The target is a HesA/MoeB/ThiF family protein from Arachidicoccus sp. B3-10.

Target sequence: MTIDAISNEIKTQNALETIGRYDYVIDGTDNFSSRYLINDACALLGKPLLYGAVSQYEGQLAVFNVADKKGMRTIYRDVFPKPPREGEIRNCAEAGVLGVLPGIVGTIQAAEVIKLVTGIGKPLVNQLLTYNVLSQETYTLELTKEPSTRQLMPVTPQAFMSRQ

Starting minibinder, the initial reference: DDPRRRRFRLTNDLPLNSEISFNLAGVRIAIYLDSDGDASATASNGTELDADVLDDGTIVVTYDDGDDDSFTITLRVRR

Here is the predicted structure of the unmutated complex.
Amino acid sequence: MTIDAISNEIKTQNALETIGRYDYVIDGTDNFSSRYLINDACALLGKPLLYGAVSQYEGQLAVFNVADKKGMRTIYRDVFPKPPREGEIRNCAEAGVLGVLPGIVGTIQAAEVIKLVTGIGKPLVNQLLTYNVLSQETYTLELTKEPSTRQLMPVTPQAFMSRQ
Amino acid sequence: DDPRRRRFRLTNDLPLNSEISFNLAGVRIAIYLDSDGDASATASNGTELDADVLDDGTIVVTYDDGDDDSFTITLRVRR
Repeated sequence: MTIDAISNEIKTQNALETIGRYDYVIDGTDNFSSRYLINDACALLGKPLLYGAVSQYEGQLAVFNVADKKGMRTIYRDVFPKPPREGEIRNCAEAGVLGVLPGIVGTIQAAEVIKLVTGIGKPLVNQLLTYNVLSQETYTLELTKEPSTRQLMPVTPQAFMSRQ
Repeated sequence: DDPRRRRFRLTNDLPLNSEISFNLAGVRIAIYLDSDGDASATASNGTELDADVLDDGTIVVTYDDGDDDSFTITLRVRR
């Protein structure tokens, strides 16, 4: 069992080889291009992806590319079908991130890996957990139907390598 | 005819005269339920949202930006 916690820049030319070496991938990146790159590689290679994101006071978590008992699985593009264009993102990064929040999100990601490895508990499969550190409120969004947006994802290593 | 339609169910119930907000799909969504049981919703990017309360107490919020990004959120009115 091998786990990759990706926090360094990963590039198209090495993503498939790098991710291919691990059984589980934790996404610790903070930019949209890395998230799509990692998601597409994980989906292509059949690797579970532990998603985590932070914005100001809110963390989001999911387990992507893992099927539930009915065979339904969710990938990052089921939530974010295509990358935002340059300039479309407004001001979330300018507001900053509460310093404790990445640690909270990272710890929950580690807990999800433990649940997947050991089979105890219920991983966030087909779910998007939102945690607000100011209110201590948790919201869970369940994806209830597999969307057709996956046609936007590269489906072969060749298509992946020709991105952009 | 939206190739990107996604369906989300929020597991939290929403009391009368309350609001819930969260980030979804790169947009800040806020859903409000007034004291009369009427729902409304806003999106941080200015997209107009449809919000309806069905007879069975289900709130249905529809996001459609008129391009190729669309989803629905369902949740329950808290009894």

Every structure and effect described here comes from a computed prediction of the interface, not from measurement.

What follows from L10H with L24Q? Binder Leu10, on strand 1, rests against target Tyr139 and Leu141, and binder Leu24, on strand 2, also meets Leu141.

Result: The pair is predicted to be very harmful, and the reference stays. No reliable binding arrangement emerges. Polar side chains probably suit this hydrophobic patch poorly, though neither mutation can be blamed alone.

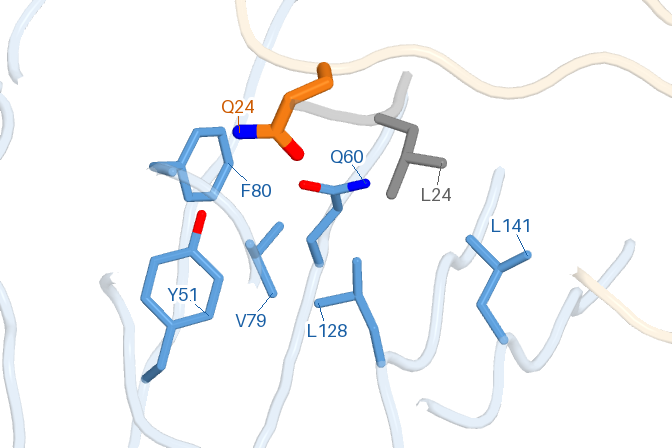
L24Q overlaid on the reference pose near target Val79, Phe80 and Leu141, with the old side chain gray, the new one orange and target residues blue. Here and below, any dashes link polar atoms that lie close in one sampled model; the description keeps to bonds found in a majority of the models.

How does R7Y fare? Binder Arg7, on strand 1, shares backbone hydrogen bonds with target Thr144 and lies against the likewise positive target Lys145.

Result: The mutation is computed to be favorable, and this candidate becomes the reference. Tyr7 keeps both the backbone bonds and the contact with Lys145, so the gain likely comes from removing charge repulsion.

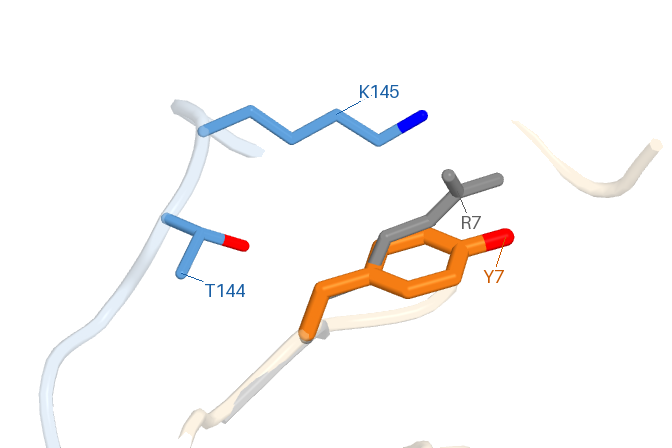
R7Y beside target Thr144 and Lys145.

What do R9L and I20V do together? Binder Arg9, on strand 1, meets target Glu142 through a backbone hydrogen bond and a salt bridge. Binder Ile20, on strand 2, touches target Tyr139.

Result: They are expected to hurt greatly and are dropped. The binder can no longer be placed with confidence. Losing the salt bridge, shrinking the side chain against Tyr139, or both could be responsible.

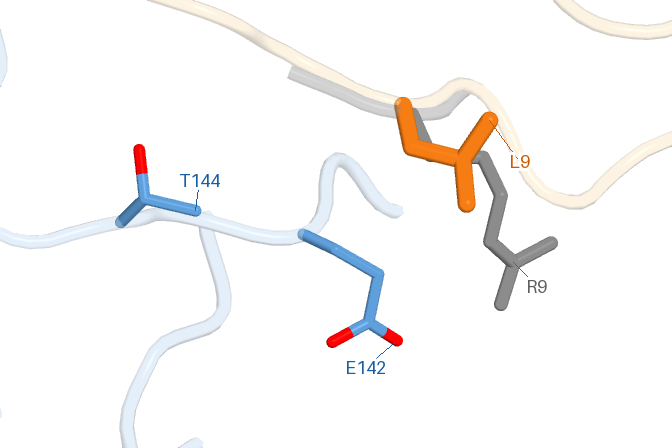
R9L with target Glu142 and Thr144.

What is the effect of R6F with A25I? Binder Arg6, on strand 1, lies against target Asp78, Pro81, Leu143 and Pro147 and hydrogen-bonds to the backbone of target Val79. Binder Ala25, in a loop, grazes target Val79 and Phe80.

Result: This candidate is computed to be strongly unfavorable, with no dependable pose, and the reference holds. Phenylalanine cannot supply arginine's side-chain hydrogen bond, and isoleucine may crowd the loop, but their effects are not separated.

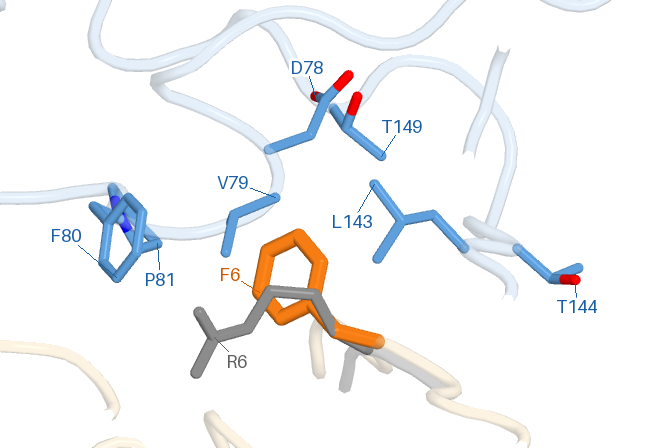
R6F among target Asp78, Val79, Pro81 and Leu143.

How does R6H fare alongside L10I? Binder Arg6 reaches the backbone of target Val79, while binder Leu10 covers target Tyr139 and Leu141.

Result: The combination is predicted to be severely harmful and is discarded. Its placement on the target is uncertain. Histidine may lack arginine's reach, and isoleucine, although hydrophobic, branches closer to the backbone than leucine and may fit less well.

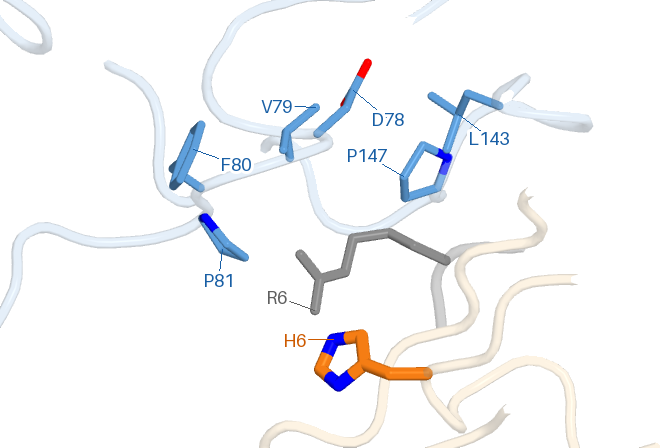
R6H overlaid on the reference pose, near target Asp78, Val79, Pro81 and Pro147.

What does F8Y do? Binder Phe8, on strand 1, sits against target Leu141 and Leu143.

Result: It is predicted to be harmless but no improvement, so Phe8 stays. Tyr8 touches the same leucines, suggesting that the ring does the work and the hydroxyl adds little.

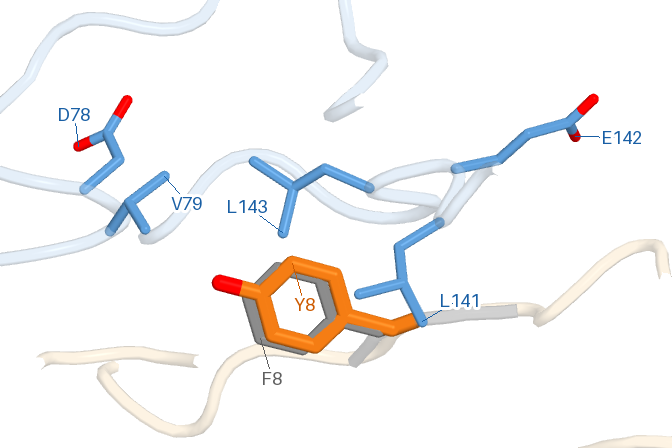
F8Y with target Val79, Leu141 and Leu143.

What comes of L24S? In the reference, Leu24 on the binder's strand 2 makes only light contact with target Val79, Leu128 and Leu141.

Result: This single mutation is expected to hurt badly, and Leu24 is retained. No trustworthy complex is predicted. Such light contacts hardly explain so large a loss; leucine may shield the hydrophobic patch or support the binder's own fold in a way that small, polar serine cannot.

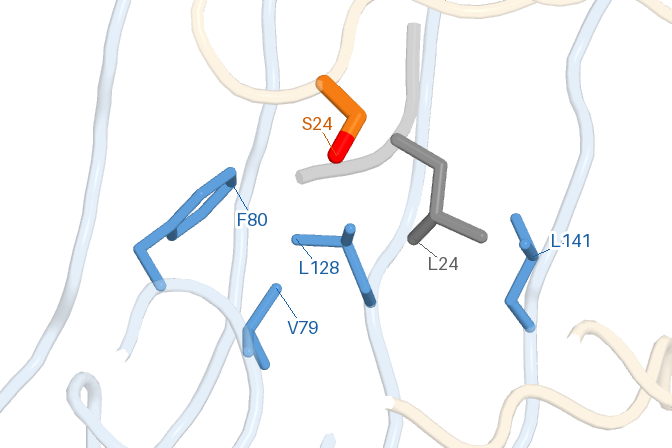
L24S near target Val79, Phe80, Leu128 and Leu141.

How do N12Q and I20Y fare? Binder Asn12, in a loop, hydrogen-bonds to the backbones of target Thr138 and Thr140. Both it and binder Ile20 lean on target Tyr139.

Result: The pair is expected to help, and both mutations join R7Y in the new reference. Gln12 keeps the contacts with Tyr139 and Thr140 but loses the bond to Thr138. Tyr20 spans target Tyr139 and Leu141 and hydrogen-bonds to target Thr130.

Elsewhere, binder Arg6 gains packing against target Val79, binder Leu14 meets target Tyr139, and binder Thr11 shifts its packing from target Glu142 to Thr140. A larger ring with a polar tip plausibly suits a hydrophobic patch bordered by threonine, but the credit belongs to the mutations jointly.

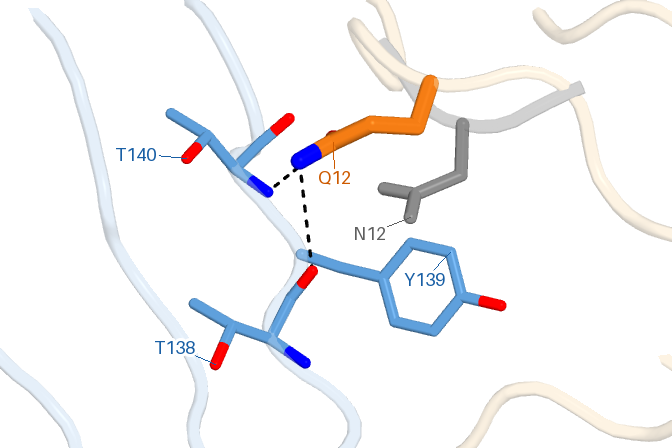
N12Q beside target Thr138, Tyr139 and Thr140.

What happens with D69L? Binder Asp69 lies in a loop and has no consistent contact with the target.

Result: The mutation is computed to be neutral and is not carried forward. Leu69 reaches target Pro81. Meanwhile, binder Arg6 gives up its contacts with target Val79 and bonds to the backbones of target Arg77 and Asp78, so gains and losses may cancel.

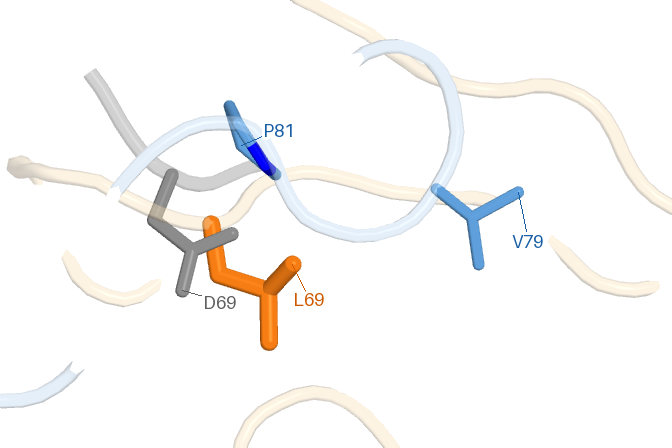
D69L near target Val79 and Pro81.

What follows from R4Y with F8H? Binder Arg4, in a loop, brushes target Thr149 and Gln151. Binder Phe8 now nestles among target Val79, Leu141 and Leu143.

Result: The pair is predicted to be highly harmful, leaving the pose unresolved, and the reference stands. Since tyrosine is tolerated at position 8, histidine may simply be too small and polar for those hydrophobic neighbors. A contribution from R4Y cannot be excluded.

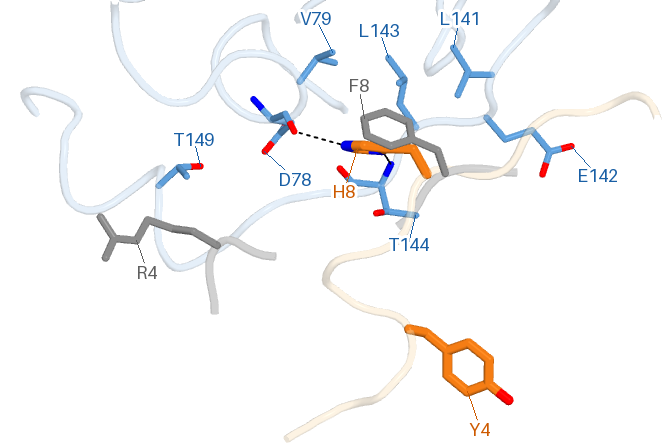
F8H and R4Y with target Val79, Leu141, Leu143 and Thr149.

What do A25R and I73E do? Binder Ala25 skims target Phe80 and Pro84, and binder Ile73, on strand 7, only just reaches target Leu141.

Result: Together they are computed to be very unfavorable, and neither is kept. The candidate has no reliable pose, which the slight original contacts do not explain. Arginine may be too bulky for the loop, or glutamate may put a charge in hydrophobic surroundings.

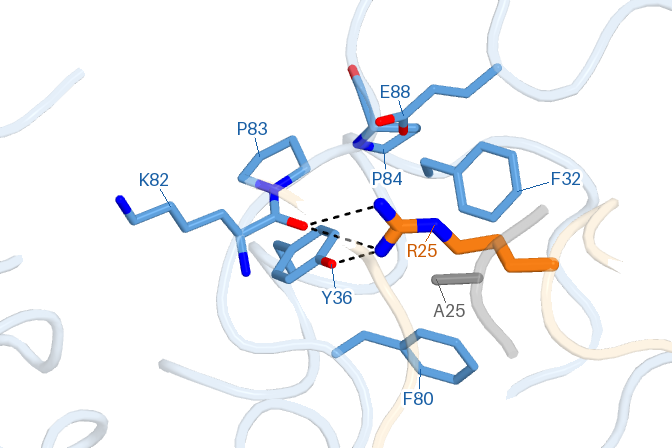
A25R near target Phe80, Lys82, Pro84 and Glu88.

How does Y7L compare with the reference? Binder Tyr7 pairs its backbone with target Thr144 and lies along target Lys145.

Result: The mutation is expected to hurt, so Tyr7 remains. Leu7 keeps the same partners, and the contacts alone do not account for the loss. With both arginine and leucine behind tyrosine, a broad, uncharged ring may be the better surface for the lysine side chain.

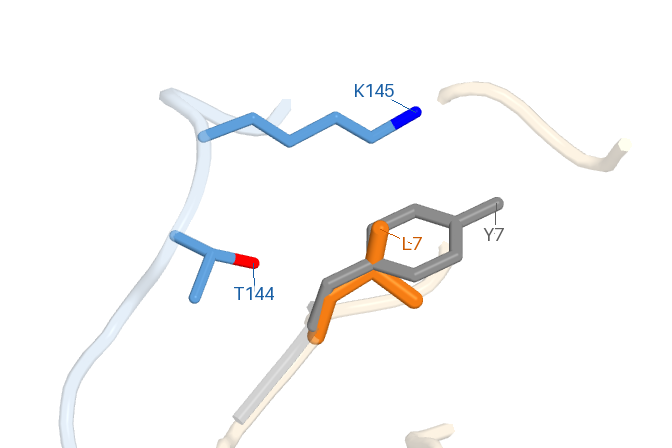
Y7L beside target Thr144 and Lys145.

What is the effect of D67E? Binder Asp67, in a loop, holds target Lys82 through a salt bridge and a hydrogen bond from its own backbone.

Result: It is predicted to make little difference, and the reference keeps Asp67. Glu67 retains only a glancing contact with Lys82, suggesting that this loop pairing contributes little.

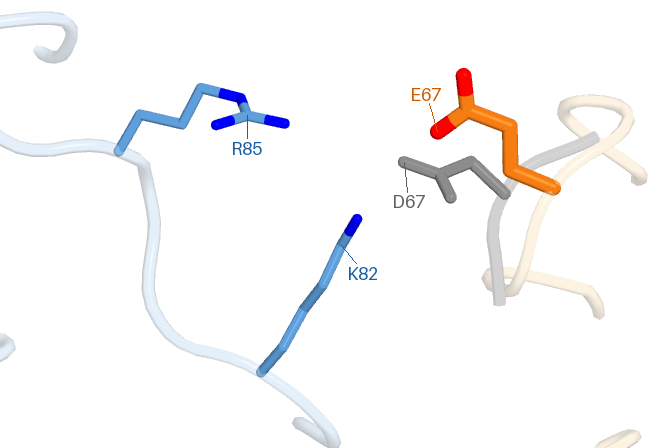
D67E with target Lys82 and Arg85.

What comes of Y20V with A25Q? Binder Tyr20 hydrogen-bonds to target Thr130 and covers target Tyr139 and Leu141, while binder Ala25 sits at the fringe of target Phe80 and Pro84.

Result: This candidate is computed to be sharply unfavorable and is set aside. No convincing arrangement is found. Valine lacks tyrosine's ring and hydroxyl, and glutamine may crowd the loop; either could matter.

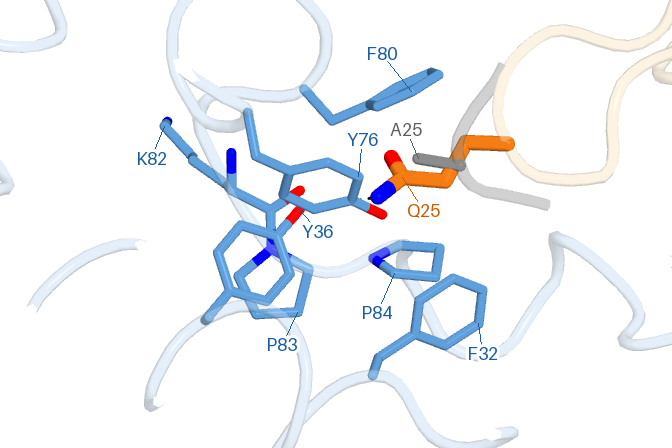
A25Q near target Phe80, Lys82, Pro83 and Pro84.

What does L14T do? Binder Leu14, in the loop after strand 1, rests on target Tyr139.

Result: On its own, it is expected to hurt severely, and the reference is unchanged. The binder's position becomes uncertain. Shorter and more polar, threonine probably covers the tyrosine ring poorly, and it may also reshape the loop.

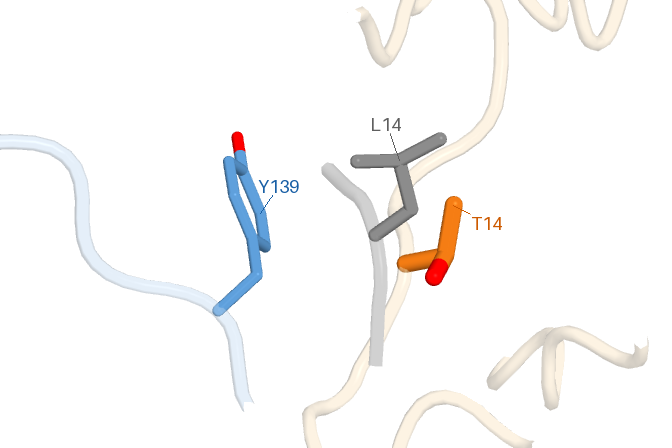
L14T beside target Tyr139.

The best design overall carries R7Y, N12Q and I20Y and is predicted to be far more favorable than the start, with a confidently modelled interface.

Final sequence: DDPRRRYFRLTQDLPLNSEYSFNLAGVRIAIYLDSDGDASATASNGTELDADVLDDGTIVVTYDDGDDDSFTITLRVRR

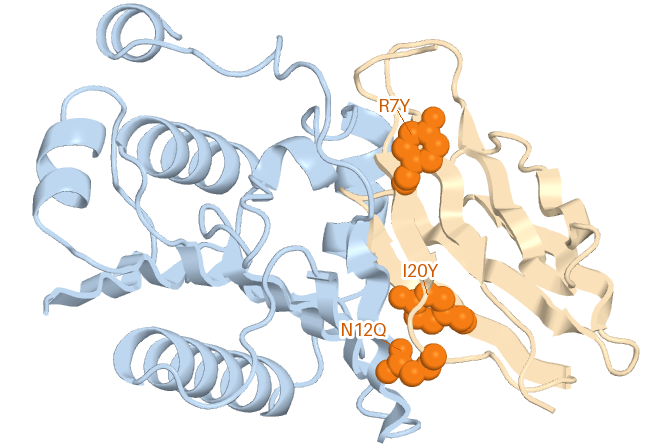
The final complex, with the target pale blue, the binder pale orange and the side chains changed by R7Y, N12Q and I20Y as orange spheres.

The predictions favor a binder that pairs its backbone, at positions 7, 9 and 11, with target Thr144, Glu142 and Thr140, and covers target Tyr139, Leu141 and Leu143 with hydrophobic side chains. On the binder, single mutations support tyrosine at 7, phenylalanine or tyrosine at 8, and leucine at 14 and 24. Binder Arg6, Arg9, Leu10, Gln12, Tyr20 and a small Ala25 also appear suitable, although that evidence comes from paired mutations. Binder Phe22 against target Leu141, and binder Asn23 and Arg28 at target Glu58, add to the modelled interface but are untested.

The predictions argue against a positive charge beside target Lys145, against smaller or more polar replacements over the hydrophobic patch and, less certainly, against bulk at binder position 25. The mutations tried at binder loop positions 67 and 69 bring no predicted gain.